The starting design was a 91-residue minibinder that laid two helices against a helical face of its target, a DUF1844 domain-containing protein from unclassified Candidatus Omnitrophota.

Target sequence: MFISSLSMQAMIAMGKLQNPVTNKTEKNMGQAKYLIDTLGILKEKTKGNLDKDEESILEDSLFNLRMAYVEEKEK

Starting design: SYSPDDILFHFKQVQAALEYALKLIKKGDKKKLKSARKLANKAFKVLEKAKKQFKDDSIFQSQIDYYESQLYEQRSKITNFLDDDDDDDDD

This is the structural model for those sequences.
Amino acid sequence: MFISSLSMQAMIAMGKLQNPVTNKTEKNMGQAKYLIDTLGILKEKTKGNLDKDEESILEDSLFNLRMAYVEEKEK
Amino acid sequence: SYSPDDILFHFKQVQAALEYALKLIKKGDKKKLKSARKLANKAFKVLEKAKKQFKDDSIFQSQIDYYESQLYEQRSKITNFLDDDDDDDDD
Repeated sequence: MFISSLSMQAMIAMGKLQNPVTNKTEKNMGQAKYLIDTLGILKEKTKGNLDKDEESILEDSLFNLRMAYVEEKEK
Repeated sequence: SYSPDDILFHFKQVQAALEYALKLIKKGDKKKLKSARKLANKAFKVLEKAKKQFKDDSIFQSQIDYYESQLYEQRSKITNFLDDDDDDDDD
């Protein structure tokens, strides 16, 4: 499961990180929405199969992504 | 600039972020709780605009009222915790 990769892709989609291929900052909030939804679904489907540290990392990642998403949409 | 579905997704993310922050009260993570409080305060402003923008959509108004109730309750819990613990942290 590539939680950090999906989290980074969501940050790139929100313009919080440069795209490492193009070296440009571009927003695709539809892509960000999709990735955050996907991580939420993965959290539910892995419930009970993660240790406490893994669960905490996933929860913190989602919290940070959700905060960033809401912040960007409010601009 | 938002569609009704985009606005509902926005508040779903707010609700979920605040839900996690509330779990952290027992762990004492004040930084995440202060960030969540700021998010909640800003979310009320977006909520007021959305209620005006979609005033004629009664289904949307019912859905947004649900999120408003949750947001109010969640912010109250965060604020109560931070106020009780913030007496020596007032910088």

Along the binder's first helix, Phe9, Val14, Ala17 and Tyr20 covered a strip of the target that included Tyr69, Val70 and Phe63. From the second helix, Leu39 rested on target Met67 and Val70, and Lys32 paired with target Asp60. All structures here were models, and computation, not measurement, decided whether a mutation helped, hurt or left binding alone.

We began with Q13E and S35A. Binder Gln13 had hydrogen-bonded to target Arg66 and lain against it and Tyr69, while Ser35 grazed Met67. The pair was computed to be strongly unfavorable. Glu13 formed a salt bridge with Arg66 but left Tyr69, and Ala35 still only grazed Met67. Burying a charge may have cost more than the bridge repaid, though neither mutation was tested alone.

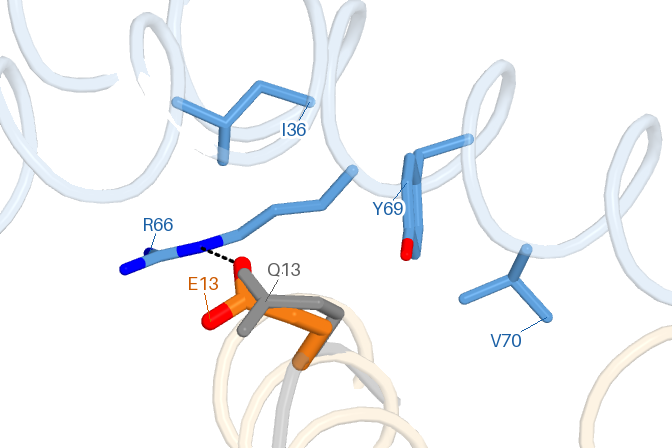
Q13E near target Ile36, Arg66, Tyr69 and Val70, with the old side chain gray, the new one orange and target residues blue. Each close-up shows one of several predicted models, with close polar atoms joined by dashes; only those that persist from model to model count as bonds in the text.

Next came K12E and S35F, at binder positions that only brushed target Asp37 and Met67, respectively. This variant was expected to be a weaker binder. Phe35 settled against Met67 and Glu12 made no lasting contact. Elsewhere some contacts formed, while binder Tyr2 and Gln13 lost packing, so the bulky ring may have shifted the fit.

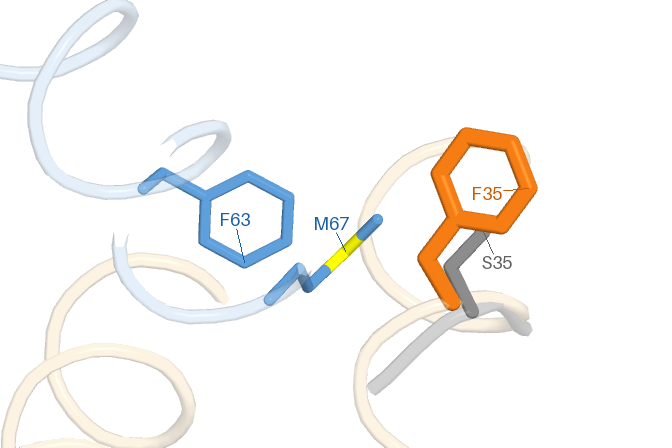
S35F beside target Phe63 and Met67.

F9V and A17V altered both ends of the first helix's hydrophobic strip. Binder Phe9 had spanned target Lys33, Asp37 and Tyr69, and Ala17 had sat against Phe63. The computed effect was severely unfavorable, and no reliable complex emerged. Valine could have been too small for the first site and too bulky for the second.

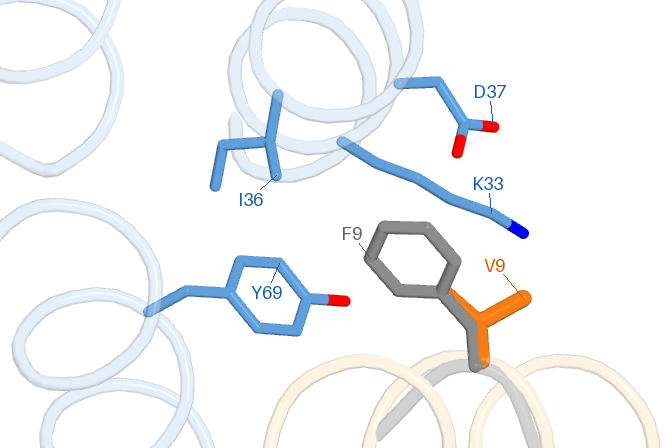
F9V, overlaid on the earlier design's pose, with target Lys33, Ile36, Asp37 and Tyr69.

A17E and A36G replaced two binder alanines, the first against target Phe63 and the second just reaching Met67. A much weaker binder was expected, with no dependable placement on the target. Glutamate probably forced a charge into a tight, greasy spot, and glycine may have loosened the second helix.

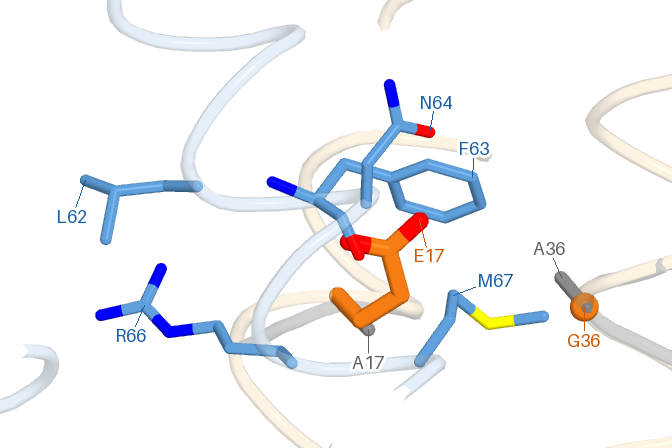
A17E and A36G, overlaid on the earlier design's pose, near target Phe63, Arg66 and Met67.

Then we had H10I and Q53E. Binder His10 had leaned on target Val70 and Glu74, whereas Gln53 had no regular partner. Together they were computed to be favorable, and both were carried forward in a new running best. Ile10 lay against Val70 and Lys73, and Glu53 stayed clear of the target. A nonpolar side chain plausibly suited valine and the hydrocarbon stem of lysine, although Q53E may have contributed. The gain came despite binder Asp6 losing its salt bridge to target Lys33.

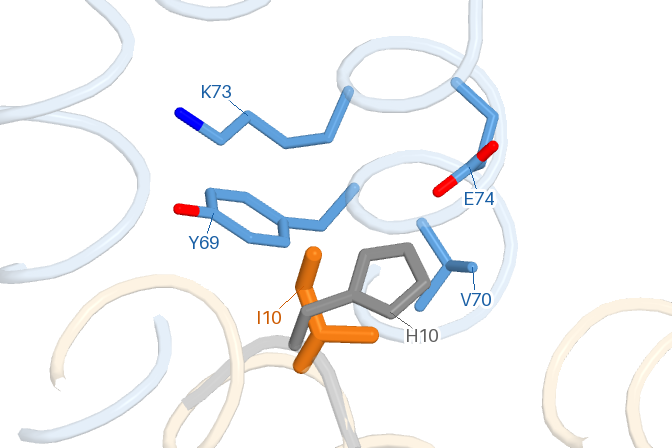
H10I among target Tyr69, Val70, Lys73 and Glu74.

A17L and Y20R changed two binder residues that shared target Phe63. Tyr20 had also lain along Glu59 and Asp60, hydrogen-bonding to the latter. Compared with the running best, this was computed to be highly unfavorable. No convincing complex formed. Arginine might seem a natural partner for two acids, but it removed a ring from Phe63, and leucine may have crowded the same spot.

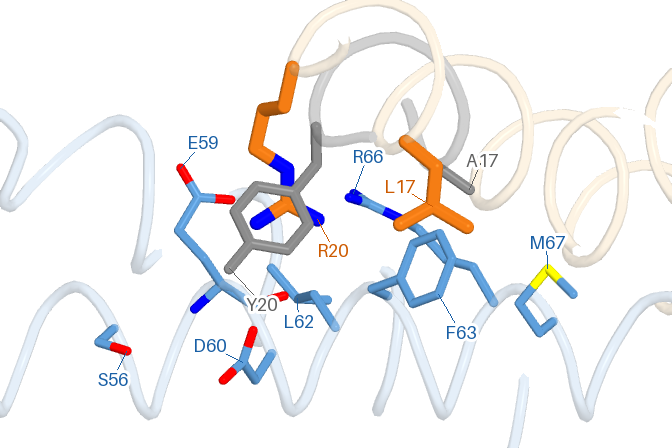
Y20R and A17L, overlaid on the earlier design's pose, near target Glu59, Asp60 and Phe63.

Y20R was also paired with Y2L. Binder Tyr2, in the opening loop, had rested on target Lys73 and hydrogen-bonded to its backbone and to Glu74, while Tyr20 held the far end at Glu59, Asp60 and Phe63. The variant was expected to be a far weaker binder, and its placement was again uncertain. Losing Tyr20 was a plausible common cause, though both partner mutations could have done harm too.

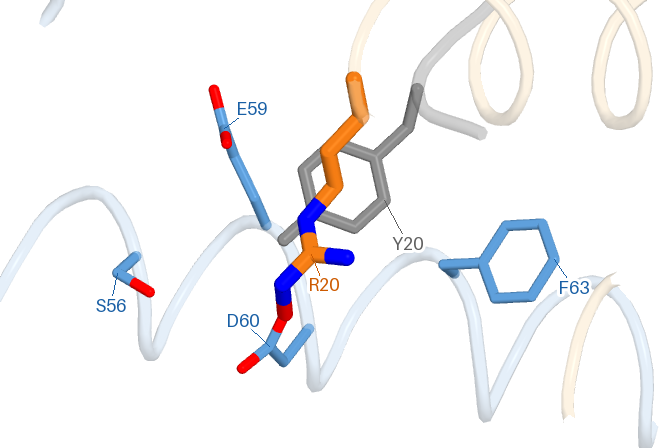
Y20R with target Ser56, Glu59, Asp60 and Phe63.

In A16E with F60K, binder Ala16 had touched target Arg66, and binder Phe60, on the third helix, had been away from the interface. An expected stronger binder resulted, and it became the running best with both mutations kept. Glu16 lay against Arg66 without a salt bridge, and Lys60 made no sustained contact. Binder Lys42 and Lys45 newly reached target Glu71 and Glu74. The longer side chain at 16 may have covered Arg66 better, or Lys60 may have acted through the binder's fold.

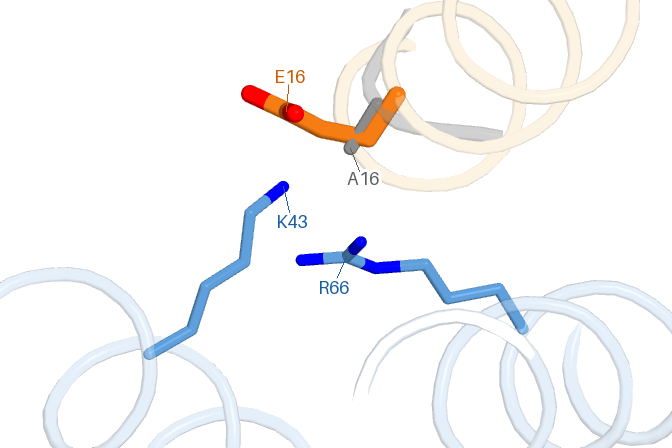
A16E near target Lys43 and Arg66.

F9M and K12E followed. Binder Phe9 now sat on target Lys33 and Tyr69, and Lys12 skimmed Asp37. The combination was computed to be very unfavorable. Met9 kept both partners and Glu12 gained a salt bridge to Lys33, but binder Tyr2 traded its backbone hydrogen bond from target Lys73 to Glu74. Flexible methionine may have been a poor substitute for a flat ring, although K12E had also appeared in an earlier setback.

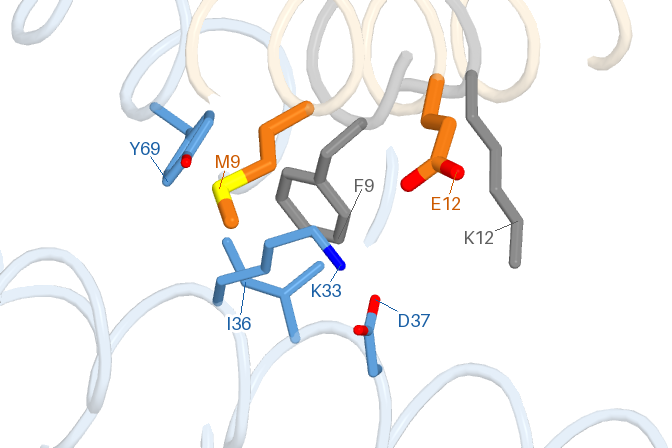
F9M and K12E near target Lys33, Ile36, Asp37 and Tyr69.

With F9L and Y20F, the binder exchanged the ring on target Lys33 and Tyr69 for leucine, and dropped the hydroxyl from the ring beside Glu59, Asp60 and Phe63. It was expected to be much weaker, and could not be placed with confidence. Phenylalanine cannot make tyrosine's hydrogen bond to Asp60, but the change at 9 might have been enough by itself.

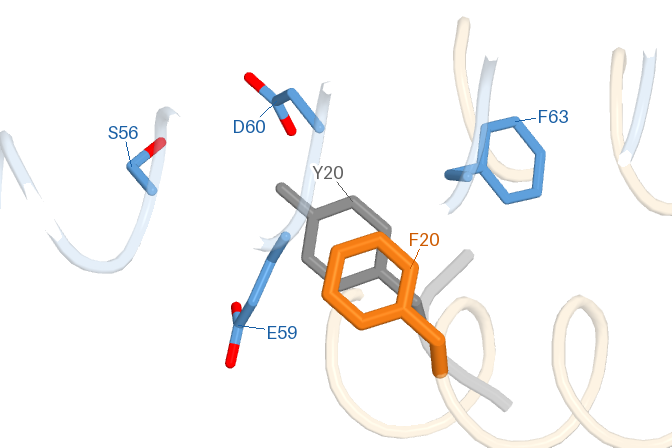
Y20F beside target Ser56, Glu59, Asp60 and Phe63.

F9V and A17L put branched side chains in place of binder Phe9, on target Lys33 and Tyr69, and Ala17, on Phe63. The computed outcome was sharply unfavorable, without a trustworthy bound structure. Both positions remained hydrophobic, which suggested that size and shape mattered as well.

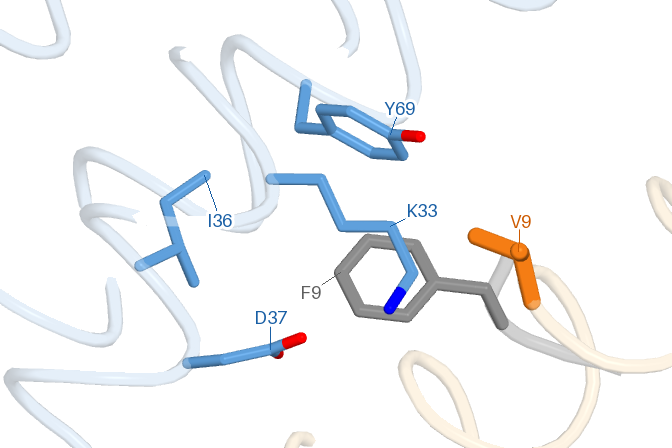
F9V with target Lys33, Ile36, Asp37 and Tyr69.

We turned to I10D and K32R. Binder Ile10 had covered target Val70 and Lys73, and Lys32 had bridged to Asp60 while lying on Phe63. The expectation was a weaker binder. Arg32 preserved both interactions. Asp10 gained a hydrogen bond to Tyr69 and a salt bridge to Lys73 but abandoned Val70, and binder Tyr2 and Asp6 lost their bonds to Lys73. The new polar contacts apparently did not repay those losses.

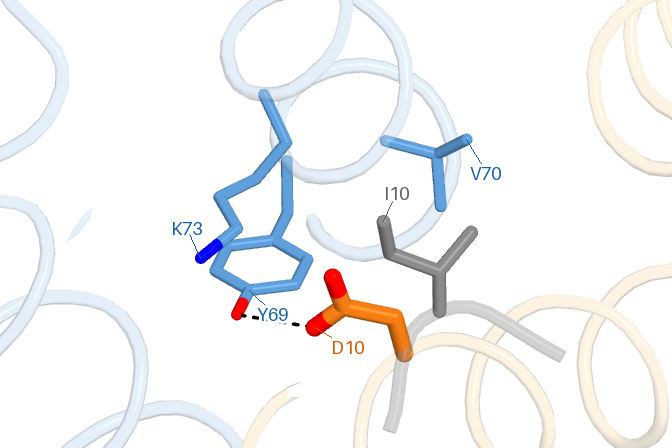
I10D near target Tyr69, Val70 and Lys73.

K32R then came with S35D. Binder Lys32 had engaged target Asp60 and Phe63, and Ser35 by now rested on Phe63 and Met67. This pair was computed to be roughly neutral, so the running best stood. Both new residues kept their predecessors' contacts. Arginine thus seemed acceptable at 32, pointing to I10D as the likelier liability in the previous variant.

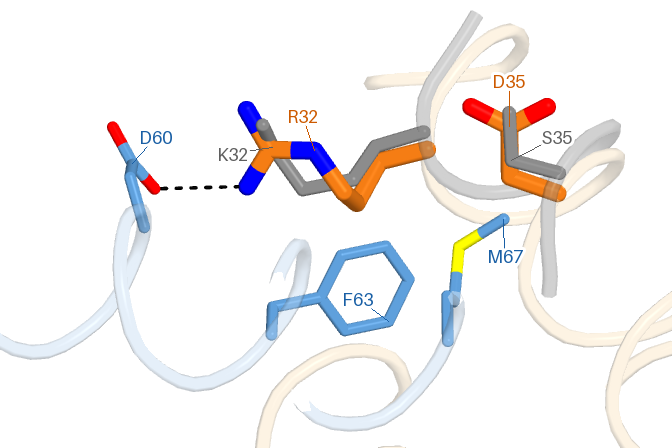
K32R and S35D with target Asp60, Phe63 and Met67.

A36E and K42E added two acids to the binder's second helix, where Ala36 had met target Phe63 and Lys42 had met Glu71. They were computed to be deeply unfavorable, leaving no well-defined complex. Glu36 probably pressed a charge against an aromatic ring, and Glu42 may have been repelled by Glu71.

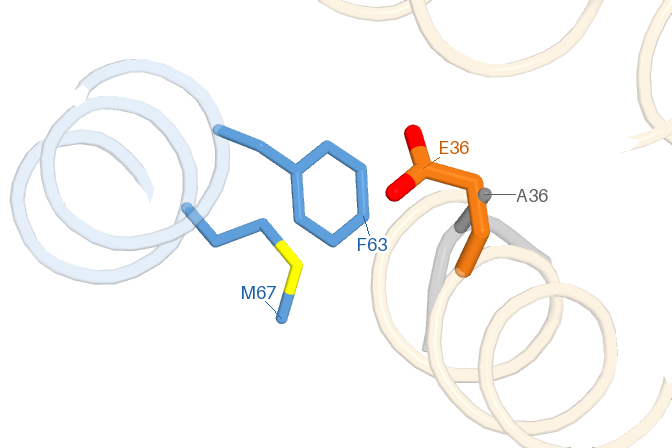
A36E, overlaid on the earlier design's pose, near target Phe63 and Met67.

E16D and A17R changed neighboring binder residues that had contacted target Arg66 and Phe63, respectively. This variant was expected to be a far weaker binder, and no credible arrangement was found. Every replacement of Ala17 had now gone this way, whatever its charge. Each had a companion mutation, but lack of room was the simplest shared explanation.

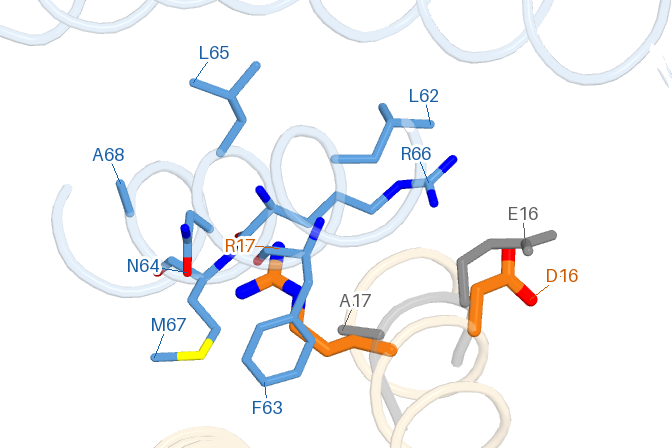
A17R and E16D, overlaid on the earlier design's pose, near target Phe63, Arg66 and Met67.

In F9G with E16D, the binder gave up its side chain on target Lys33 and Tyr69 and shortened the one on Arg66. The effect was computed to be strongly unfavorable. Gly9 scarcely reached Lys33, and binder Tyr2 lost its hydrogen bond to the target backbone. Asp16 did form a salt bridge with Arg66, but this likely could not offset the missing ring and glycine's poor helix formation.

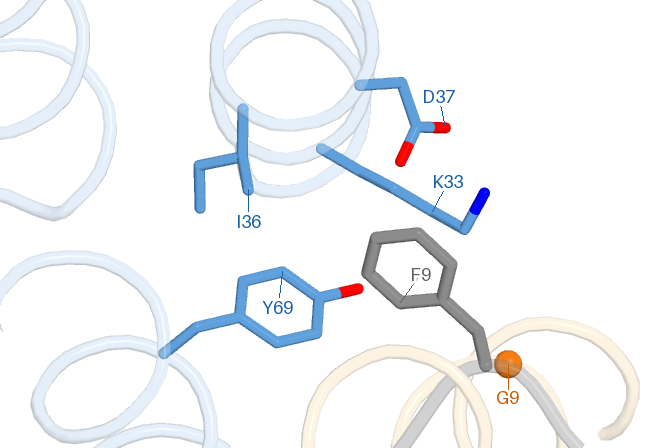
F9G with target Lys33, Ile36, Asp37 and Tyr69.

Q13S and E16R involved the two binder residues lying on target Arg66, of which Gln13 also hydrogen-bonded to it. The variant was expected to be neither stronger nor weaker, and was not kept. Ser13 retained the packing without the bond, and Arg16 lay against Arg66 despite their like charges. Binder Ile10 moved from target Val70 to Tyr69. Evidently an acid at 16 was not essential.

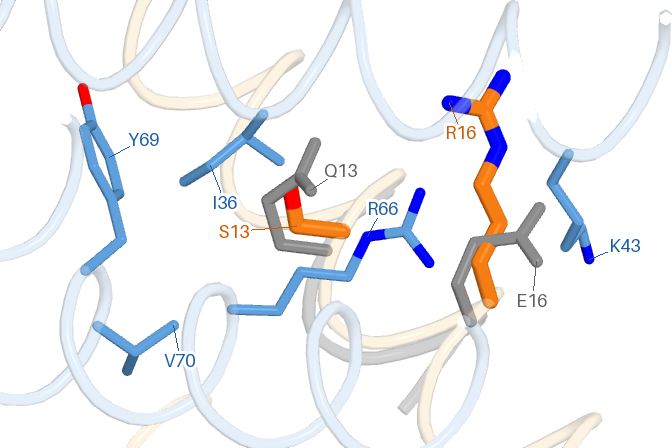
Q13S and E16R near target Arg66, Tyr69 and Val70.

For E16Q and L39Y, the original binder residues had rested on target Arg66 and on Met67 and Val70, respectively. The pair was computed to be unfavorable. Gln16 stayed on Arg66, while Tyr39 kept leucine's partners, reached Arg66 and hydrogen-bonded to the backbone of Arg66 and Met67. However, binder Ile10 left Val70 and Ser35 left Met67. Similar shifts had just been tolerated, so the contacts did not fully explain the decline, though tyrosine's bulk was a suspect.

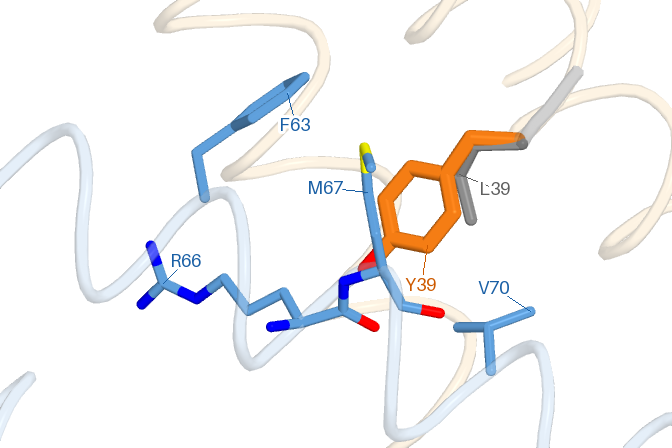
L39Y among target Phe63, Arg66, Met67 and Val70.

F9W and E16K replaced binder Phe9, on target Lys33 and Tyr69, and Glu16, on Arg66. Their computed effect was about neutral, and the running best remained. Trp9 kept both partners, extended to Ile36 and Asp37, and hydrogen-bonded to Asp37. Lys16 lay on Arg66 despite the matching charge, while binder Ile10 and Val14 left target Val70. Tryptophan was the only replacement at 9 that held up, consistent with a preference for an aromatic ring.

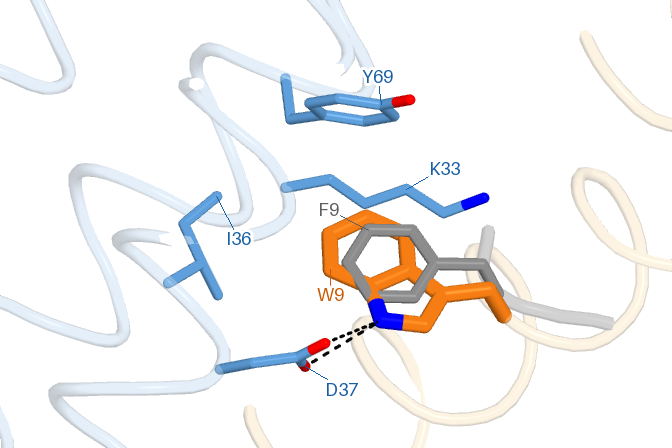
F9W with target Lys33, Ile36, Asp37 and Tyr69.

The best design overall carried H10I, A16E, Q53E and F60K. Its interface was modelled with confidence, and it was expected to be a much stronger binder than the start.

Final design: SYSPDDILFIFKQVQEALEYALKLIKKGDKKKLKSARKLANKAFKVLEKAKKEFKDDSIKQSQIDYYESQLYEQRSKITNFLDDDDDDDDD

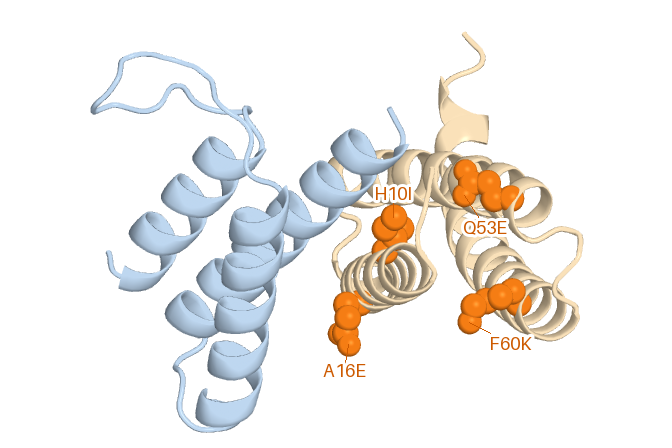
The final complex, with the target pale blue, the binder pale orange and side chains that differ from the start as orange spheres.

Since mutations always came in pairs, the lessons were inferences. The predictions favored a large aromatic at binder position 9, over target Lys33 and Tyr69, and nonpolar isoleucine at 10, against Val70 and Lys73. Around target Phe63 they favored alanine at 17 and 36, with Tyr20 and a lysine or arginine at 32 also holding Asp60. Leucine at 39 covered target Met67 and Val70. Beside target Arg66, position 13 accepted glutamine or serine, and 16 accepted long side chains of either charge.

The changes to avoid, by these predictions, were removing the ring at 9, enlarging 17, replacing Tyr20, adding bulk at 35 or 39, and placing acids at 10, 13, 36 or 42. Above all, the models favored a close fit over the target's hydrophobic strip, and an extra salt bridge or hydrogen bond was no guarantee of stronger predicted binding.